The target was a ubiquitin-like domain-containing protein, or possibly one domain of it: MAEVYVVRVTVGNNVQKETKDVPSTETLRTTLENANIDYTRGITTLDGSSLKAGDMDKTYAELGITGRTFLLNVVKADNA

The starting binder was an antibody Fv: VH: EVQLVESGGNLVQPGGSLRLSCEVSGFTFSGSFMSWVRQAPGQGLEWLSIIQFIGSTNYAESVKDRFTISRPDSKNTLYLQMNSLRAEDTGTYFCARDNIDDGIFPDVWGQGTTVTVSS VL: DIQMTQSPSSLSASVGDRVTITCQASQDVLFFVNWYQQKPGKAPKLLIYGAKTLHTGVSSKFSGSGSGTHFTLTISSLQPEDIATYYCQQGLLQPFSFGGGTKVEIK

The predicted pose of the binder on its target:
């Protein structure tokens, strides 16, 4: 049932970002790794929402993402 | 020319319901995120809700579970269904188109429609 | 939630003055800060997005700067048509919060 489609993703952090087209079958973790984003610091967000547990290993298709999305690792969101 | 026109604002009693509409023109509706923002009289702007391409939605905590954003793709219309209205929901409600090319941000706003919740 | 603290809350300046409004984010928002102008009885109007980028059709008298947690909007020469309330907004994390606004008047 799931067809492979293209997602345009902006992936990055406050130091670097890039916009690339990825297959809908790619996981969020793979996108971050291919862009050399250290996601072990801060929090990873998708279109401004923090990821739920396990979402890092889900594909864009499994998350229902089509078209354009923003996958950004940001400095720790709590306790400034 | 990009245009957003809100309607449906009215005087309602606490606990009542109201549906706001936002007619869009001059751009590809399905290619944009859409948001609702409100402003209480004499106060600042409050982000309320966003809807993405495939109907993914998010809400500010103050309206979650009471308000529903929707965008039937066969119409160029954004809706905000407001249930269980409270006095603090009084204000002007703006719809906005979110630009998504270089961030997510309201780049075009409607004129607003006024909701008054009063007993 | 990210708080956006604007200062000052209001200001009065003379025609021709350079005006600077600041916005402080409670955490790093990278470059994702937008600035809006709202005249009385009107909808907000986008001026600047991405901290520094002037929106199409907006006068170059407006400029933005900053990254991380500290951001500024500058009006190079204040004129009567610039009487408005100005808002910053962060666009990094939902809820995409606004600052409290800065009311600008001419004395």
């Amino acid at each position: 049932m799931a067809e492979v489609y293209v997602v345009r993703v902006t992936v990055g952090n406050n130091v670097q970002k890039e916009t690339k087209d990825v297959p809908s079958t790619e996981t969020l973790r793979t996108t971050l790794e291919n862009a050399n984003i250290d996601y072990t610091r801060g929090i990873t967000t998708l279109d401004g929402s923090s990821l739920k547990a396990g979402d890092m290993d889900k594909t864009y298709a499994e998350l229902g993402i089509t078209g354009r999305t923003f996958l950004l690792n940001v400095v720790k969101a709590d306790n400034a | 020319e990009v245009q957003l026109v809100e309607s449906g604002g009215n005087l309602v009693q606490p606990g009542g319901s109201l549906r706001l509409s936002c007619e869009v023109s001059g751009f590809t509706f399905s290619g944009s995120f859409m948001s609702w923002v409100r402003q209480a009289p004499g106060q600042g702007l409050e982000w309320l809700s966003i809807i993405q391409f495939i109907g993914s939605t998010n809400y500010a905590e103050s309206v979650k579970d009471r308000f529903t954003i929707s965008r039937p793709d066969s119409k160029n219309t954004l809706y905000l269904q407001m249930n269980s209205l409270r006095a603090e929901d009084t204000g002007t409600y703006f719809c906005a188109r979110d630009n998504i090319d270089d961030g997510i941000f309201p780049d075009v706003w409607g004129q607003g429609t006024t909701v008054t919740v009063s007993s | 939630d990210i708080q956006m603290t604007q200062s000052p809350s209001s200001l009065s300046a003379s025609v021709g003055d350079r005006v600077t409004i600041t916005c402080q984010a409670s955490q790093d928002v990278l470059f994702f800060v937008n600035w809006y102008q709202q005249k009385p009885g009107k909808a907000p109007k986008l001026l600047i997005y991405g901290a520094k980028t002037l929106h199409t059709g907006v006068s170059s008298k407006f400029s933005g700067s900053g990254s991380g947690t500290h951001f500024t909007l500058t009006i190079s020469s204040l004129q009567p048509e610039d009487i408005a309330t100005y808002y910053c907004q962060q666009g990094l994390l939902q809820p995409f919060s606004f600052g409290g606004g800065t009311k600008v008047e001419i004395k």

Residues are numbered sequentially along each chain, and binder positions carry VH or VL. All structures and binding outcomes here were computed, and none came from an assay.

The site combined strands and loops. VH F53 and I54 lay against the target's G64 to R68 stretch, while CDR-H3 reached target R68, D47 and F70. From VL, CDR-L1 met target N13, N14 and L72, and CDR-L3 covered target T45, D47, G48 and V74.

The first design combined VL F32Y and VL F96L, and predicted affinity was essentially neither gained nor lost. In CDR-L1, tyrosine rested on target L72 just as phenylalanine had. In CDR-L3, leucine gave up the old ring's contact with target G48, which suggests that contact mattered little. Neither replacement was kept.

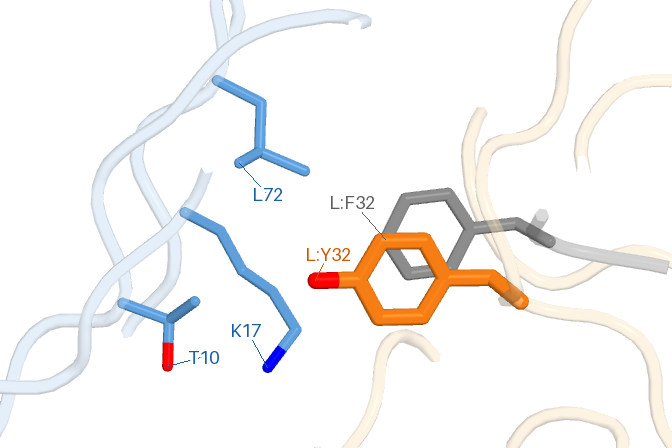
VL F32Y is shown with target T10, K17 and L72, with the old side chain gray, the new one orange and target residues blue. Here and below, any dashes link polar atoms that lie close in one sampled model; the description keeps to bonds found in a majority of the models.

Benchmarked against the running best, the variant with VL Q27F and VL L93V ranked far lower for predicted binding. VL Q27 had made no steady contact, whereas VL L93 had lain against target T45. Valine is shorter and branches nearer the backbone, so it may have fitted poorly, but the complex could not be modelled reliably enough to tell.

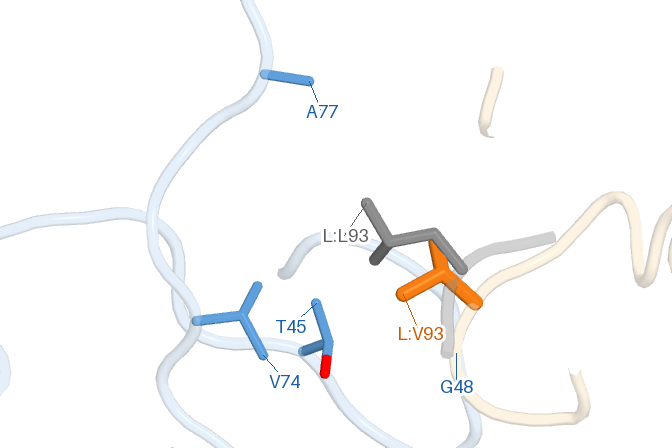
VL L93V is shown with target T45, G48, V74 and A77.

Pairing VH D101F with VL Q94D seemed to hurt predicted binding. VH D101 had made a backbone hydrogen bond to target R68, and VL Q94 had hydrogen-bonded to the main chain of target D47 and G48. Both replacements could be electrostatically unfavorable, removing an acid near R68 and adding one near D47, though the new pose was too uncertain to confirm this.

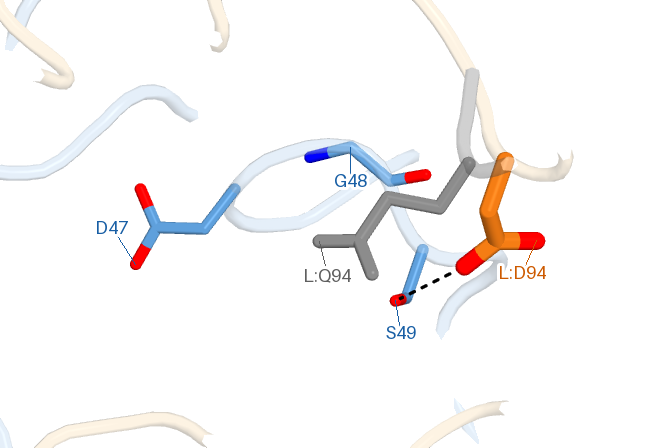
VL Q94D is shown with target D47, G48 and S49.

As a result of VL L92F and VL L93V, a great deal of predicted affinity was lost. These CDR-L3 leucines had covered target V74 and T45, respectively, and no dependable pose emerged without them. The recurrence of L93V cast suspicion on it, although it was never tested alone.

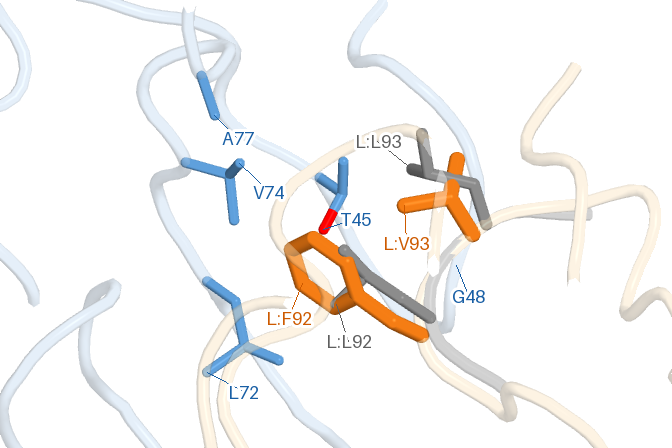
VL L92F and VL L93V are shown with target T45, G48, L72, V74 and A77.

Set against the running best, the variant with VH Q52K and VH I100T ranked higher for predicted binding. The CDR-H2 glutamine had only grazed target D47, whereas lysine lay against it and formed a salt bridge. In CDR-H3, threonine traded isoleucine's packing against target R68 for a backbone hydrogen bond to it. Either better charge pairing or the new polar contact could account for the gain, and both replacements were carried forward.

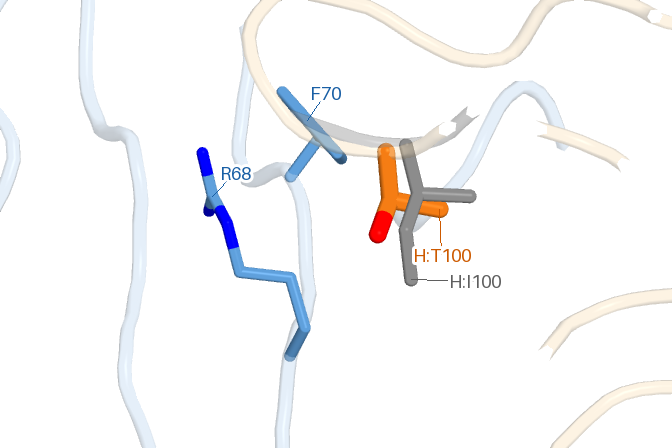
VH I100T is shown with target R68 and F70.

The combination of VH G103Y and VL F31D seemed to help predicted binding. VL F31 had leaned on target K17, and aspartate answered that charge with a salt bridge. VH D102 lost its own bridge to K17, while VL F32 gained contact with the lysine. The tyrosine at VH 103 only brushed target K17 and F70, adding little to glycine's slight contact with F70. The gain may have come from this reorganization around K17, and the design became the running best.

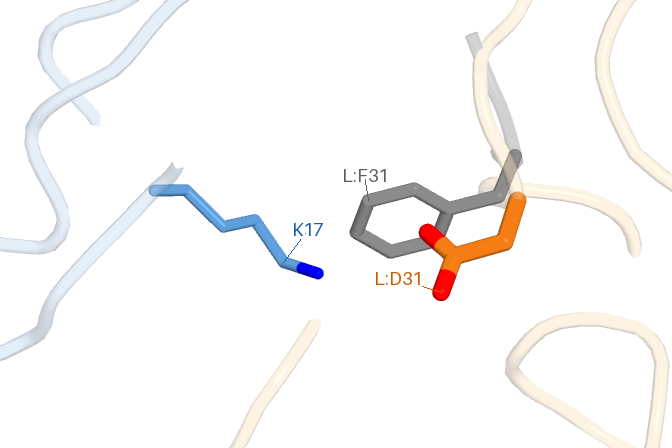
VL F31D is shown with target K17.

With VH K52R and VH I104P, predicted affinity fell sharply. The lysine had paired with target D47, and the CDR-H3 isoleucine had spanned target D47 and F70. Arginine preserves the charge with a different shape, while proline restricts the backbone and removes its amide hydrogen. Either might have disturbed the fit, but there was no trustworthy pose to inspect.

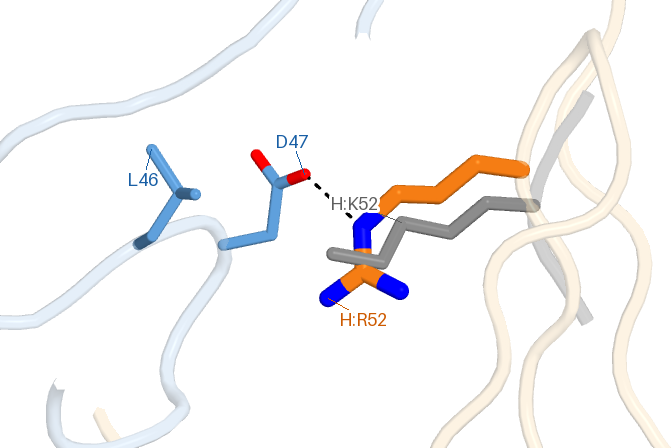
VH K52R is shown with target L46 and D47.

The variant carrying VH Y103Q and VH I104V ranked far below the running best for predicted binding. Glutamine skimmed target K17 and F70 much as tyrosine had. Valine, one carbon shorter than isoleucine, kept target F70 but no longer reached target D47, and VL F32 lost its contact with K17. Looser packing around CDR-H3 was a plausible cause.

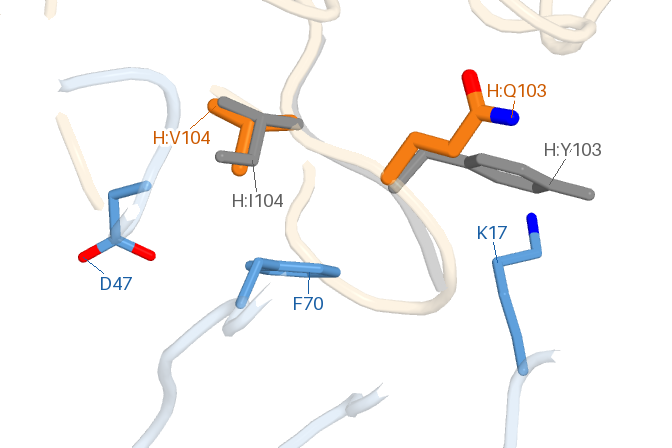
VH I104V and VH Y103Q are shown with target K17, D47 and F70.

Together, VH Y103T and VL L93G seemed to hurt predicted binding badly. Threonine retained only a glancing contact with target F70. VL L93 had by now been covering target T45 and V74, and glycine gave up both, merely brushing target G48. New contacts from VH T100 and VL F32 to target F70, and from VL L30 to target N13, evidently did not compensate.

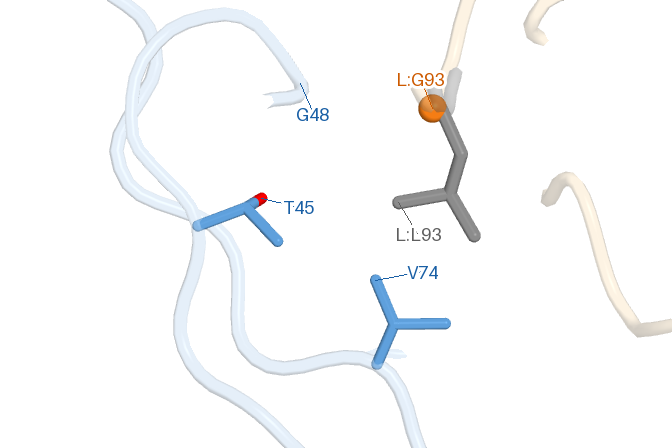
VL L93G is shown with target T45, G48 and V74.

As a result of VH I104N and VL Q94D, predicted affinity was lost. Asparagine made no lasting contact where isoleucine had met target D47 and F70. Aspartate kept the main-chain hydrogen bond with target G48, but exchanged the bond to D47's backbone for one to target S49. VH K52 also traded its D47 salt bridge for hydrogen bonds, and VH T100 lost its bond to target R68. The rearranged polar network appeared to be a poorer substitute.

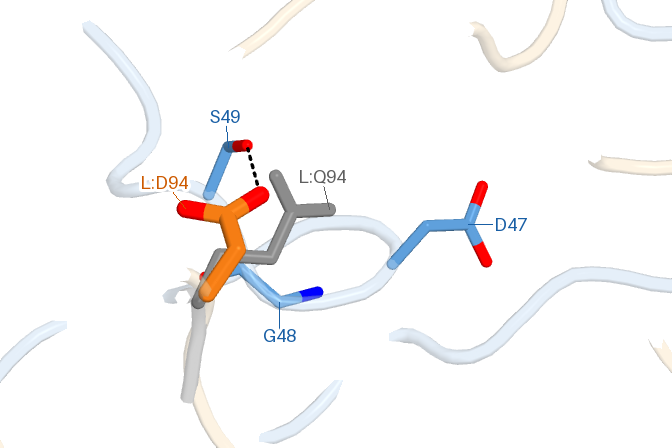
VL Q94D is shown with target D47, G48 and S49.

Benchmarked against the running best, the variant with VH I104V and VL Q27Y ranked much lower for predicted binding. In CDR-L1, tyrosine settled against target I43, V74 and K76, where glutamine had just skirted K76 and A77. Valine again held target F70 without reaching D47, and VH F33 lost D47 too. Thinner packing around that aspartate may have outweighed the new contacts, although an aromatic at VL 27 could carry its own cost.

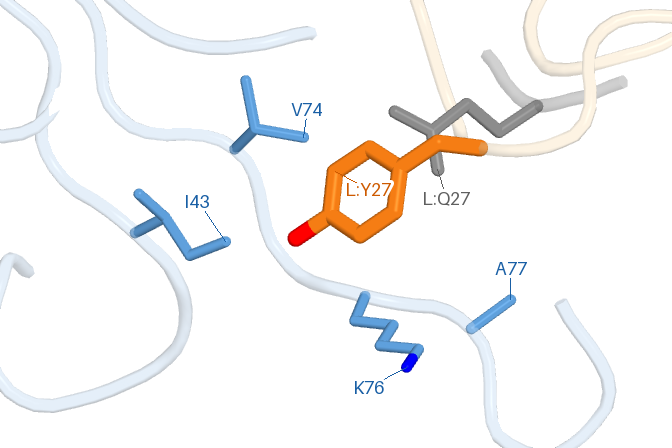
VL Q27Y is shown with target I43, V74, K76 and A77.

Introducing VH F33E and VH N58P seemed to do heavy damage to predicted binding. The CDR-H1 phenylalanine had rested against target D47, and glutamate put a like charge there, probably a repulsive one. Proline, like asparagine before it, scarcely met target S49. VH F53 also came away from target T66, G67 and R68, suggesting that the disturbance extended into CDR-H2.

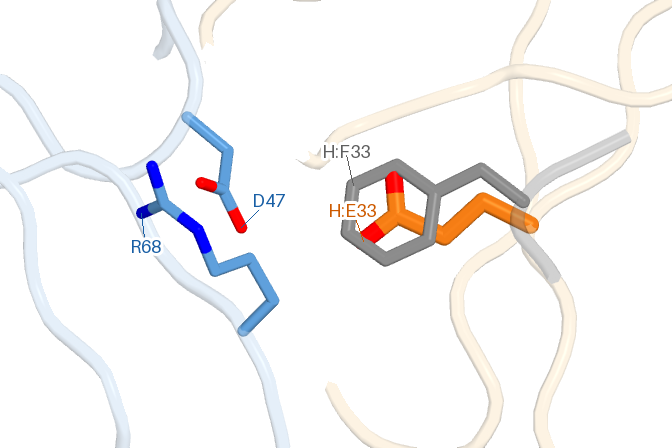
VH F33E is shown with target D47 and R68.

With VH F33H and VH Y103W, much predicted affinity was lost. Tryptophan made fuller contact than tyrosine had, lying against target F70 and L72, but histidine failed to hold target D47. VH F53 again left target T66 to R68. Seeing this with two different replacements at VH 33 suggested that the phenylalanine helped position CDR-H2.

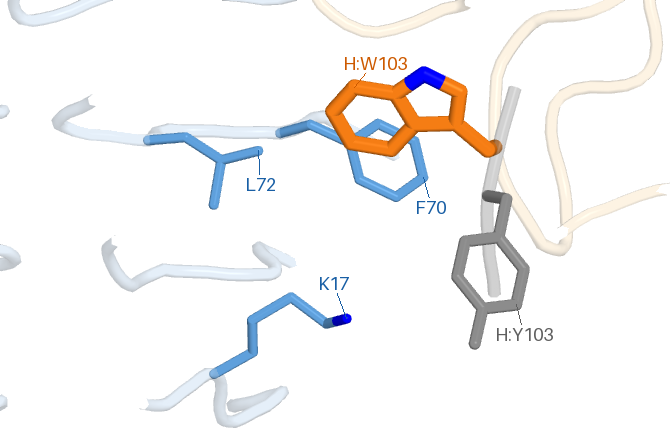
VH Y103W is shown with target K17, F70 and L72.

Compared with the running best, the variant with VH D101K and VH D102Q ranked lower for predicted binding. Lysine kept the backbone hydrogen bond to target R68, and glutamine remained at the fringe of target R68 and F70, so the contacts did not explain the drop. Replacing two acids with a base and an amide may have weakened attraction to the arginine.

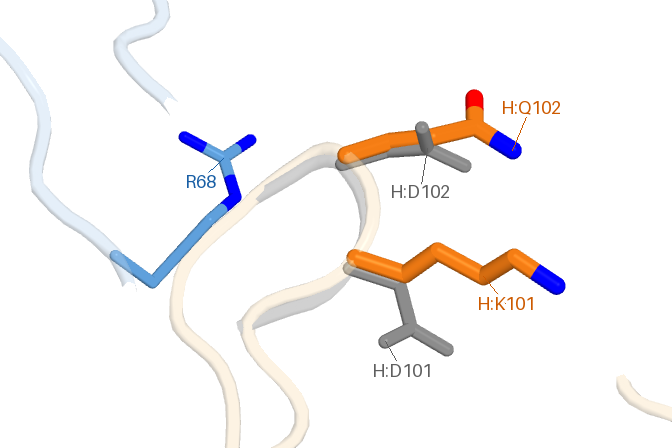
VH D102Q and VH D101K are shown with target R68.

The VH F33I and VL D31S pair seemed to hurt predicted binding severely. It removed both the ring beside target D47 and the charge paired with target K17. The model gave no reliable placement, so the two effects could not be separated.

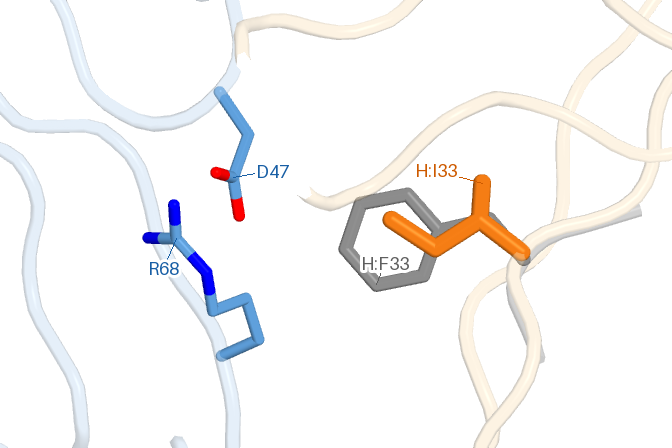
VH F33I is shown with target D47 and R68.

As a result of VH F53Y and VH D102E, predicted affinity was gained. Tyrosine preserved the ring's packing against target T66 and G67, and its contact with target R68 became a hydrogen bond to the backbone. Glutamate kept the negative charge and, like aspartate, stayed marginal to target R68 and F70. The new hydrogen bond was the more visible explanation, though it was not isolated. Both replacements entered the running best.

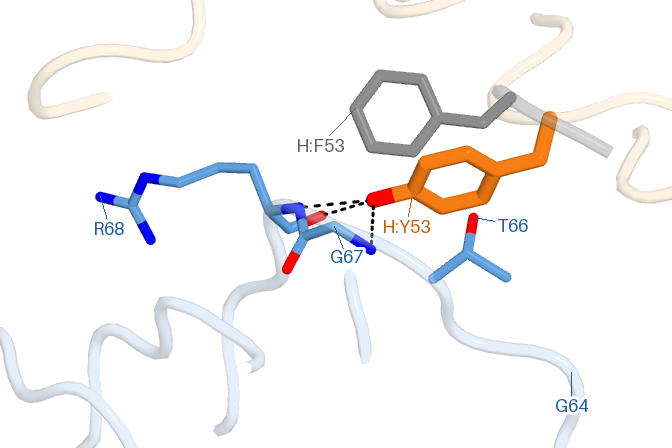
VH F53Y is shown with target G64, T66, G67 and R68.

The variant with VH G31S and VL K52S ranked about level with the running best for predicted binding. Neither position, in CDR-H1 and CDR-L2 respectively, engaged the target steadily before or after, which probably explains the indifference. VL Q27 picked up contact with target A77, and the replacements were not retained.

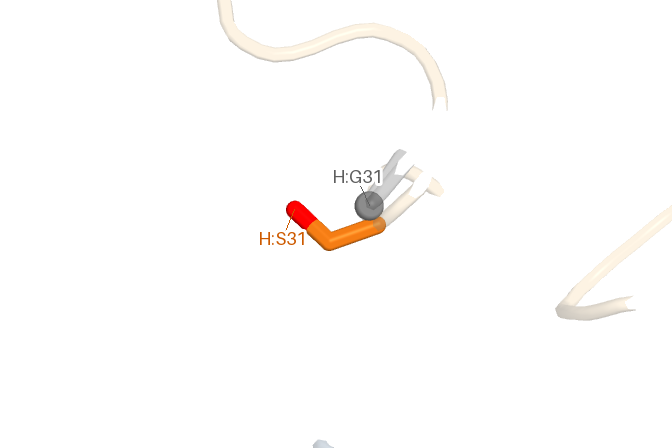
VH G31S is shown, with no target residue close enough to be drawn.

Combining VH I104K with VL L30H seemed to hurt predicted binding greatly. Lysine made no stable contact in place of isoleucine's packing against target D47 and F70, despite a charge that might have suited D47. Histidine extended leucine's contact with target N14 to V15 and K17, but VL D28 lost its hydrogen bond to N14. Either loss could have outweighed the broader CDR-L1 contact.

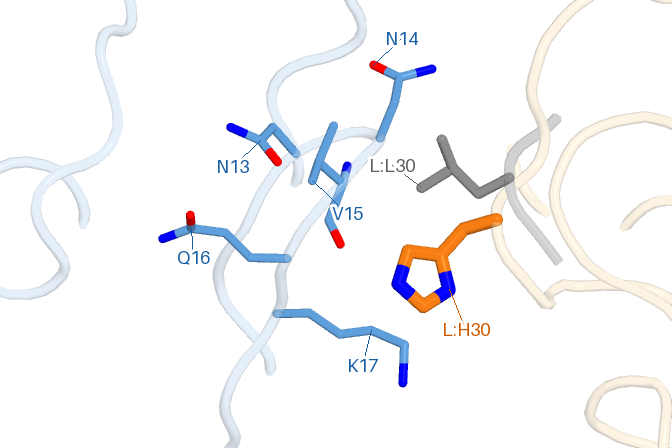
VL L30H is shown with target N13, N14, V15, Q16 and K17.

The best design overall carried VH Q52K, F53Y, I100T, D102E and G103Y, together with VL F31D. It ranked far above the start for predicted binding, and its interface was modelled with confidence.

Its sequence was: VH: EVQLVESGGNLVQPGGSLRLSCEVSGFTFSGSFMSWVRQAPGQGLEWLSIIKYIGSTNYAESVKDRFTISRPDSKNTLYLQMNSLRAEDTGTYFCARDNTDEYIFPDVWGQGTTVTVSS VL: DIQMTQSPSSLSASVGDRVTITCQASQDVLDFVNWYQQKPGKAPKLLIYGAKTLHTGVSSKFSGSGSGTHFTLTISSLQPEDIATYYCQQGLLQPFSFGGGTKVEIK

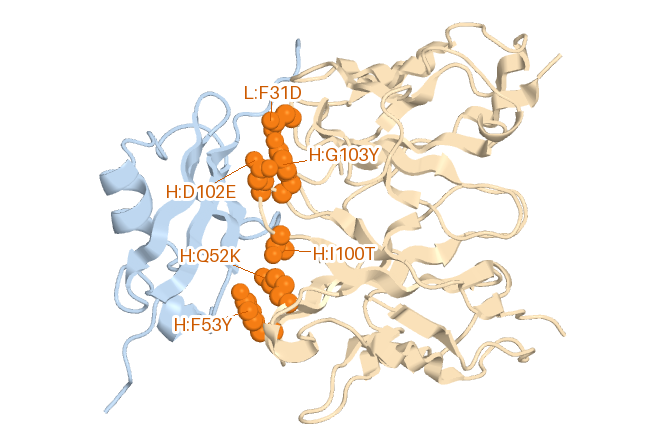
The whole final complex is shown with the target pale blue, the binder pale orange and side chains that differ from the start as orange spheres.

Since replacements always came in pairs, the preferences at single positions remain inferences. Around target D47, the predictions favor lysine at VH 52 for the salt bridge, phenylalanine at VH 33, and isoleucine at VH 104, which also reaches target F70. Glutamine at VL 94 completes that patch with hydrogen bonds to target D47, G48 and S49.

Along target T66 to R68, they favor tyrosine at VH 53 for packing and a hydrogen bond, threonine at VH 100, and acids at VH 101 and 102. Over target T45, V74 and L72, they favor the nonpolar VL L93, L92 and F32, with tyrosine apparently tolerated at VL 32. VL D28 and L30 hold target N14. Near target K17, the preferred pair was VL D31 with VH Y103, although neither was among the final model's main contacts.

The predictions argue against acids near target D47, smaller side chains at VL 93, and any of the replacements tried for VH F33 or I104. Bulky side chains that added contacts elsewhere did not rescue designs that gave up these core interactions.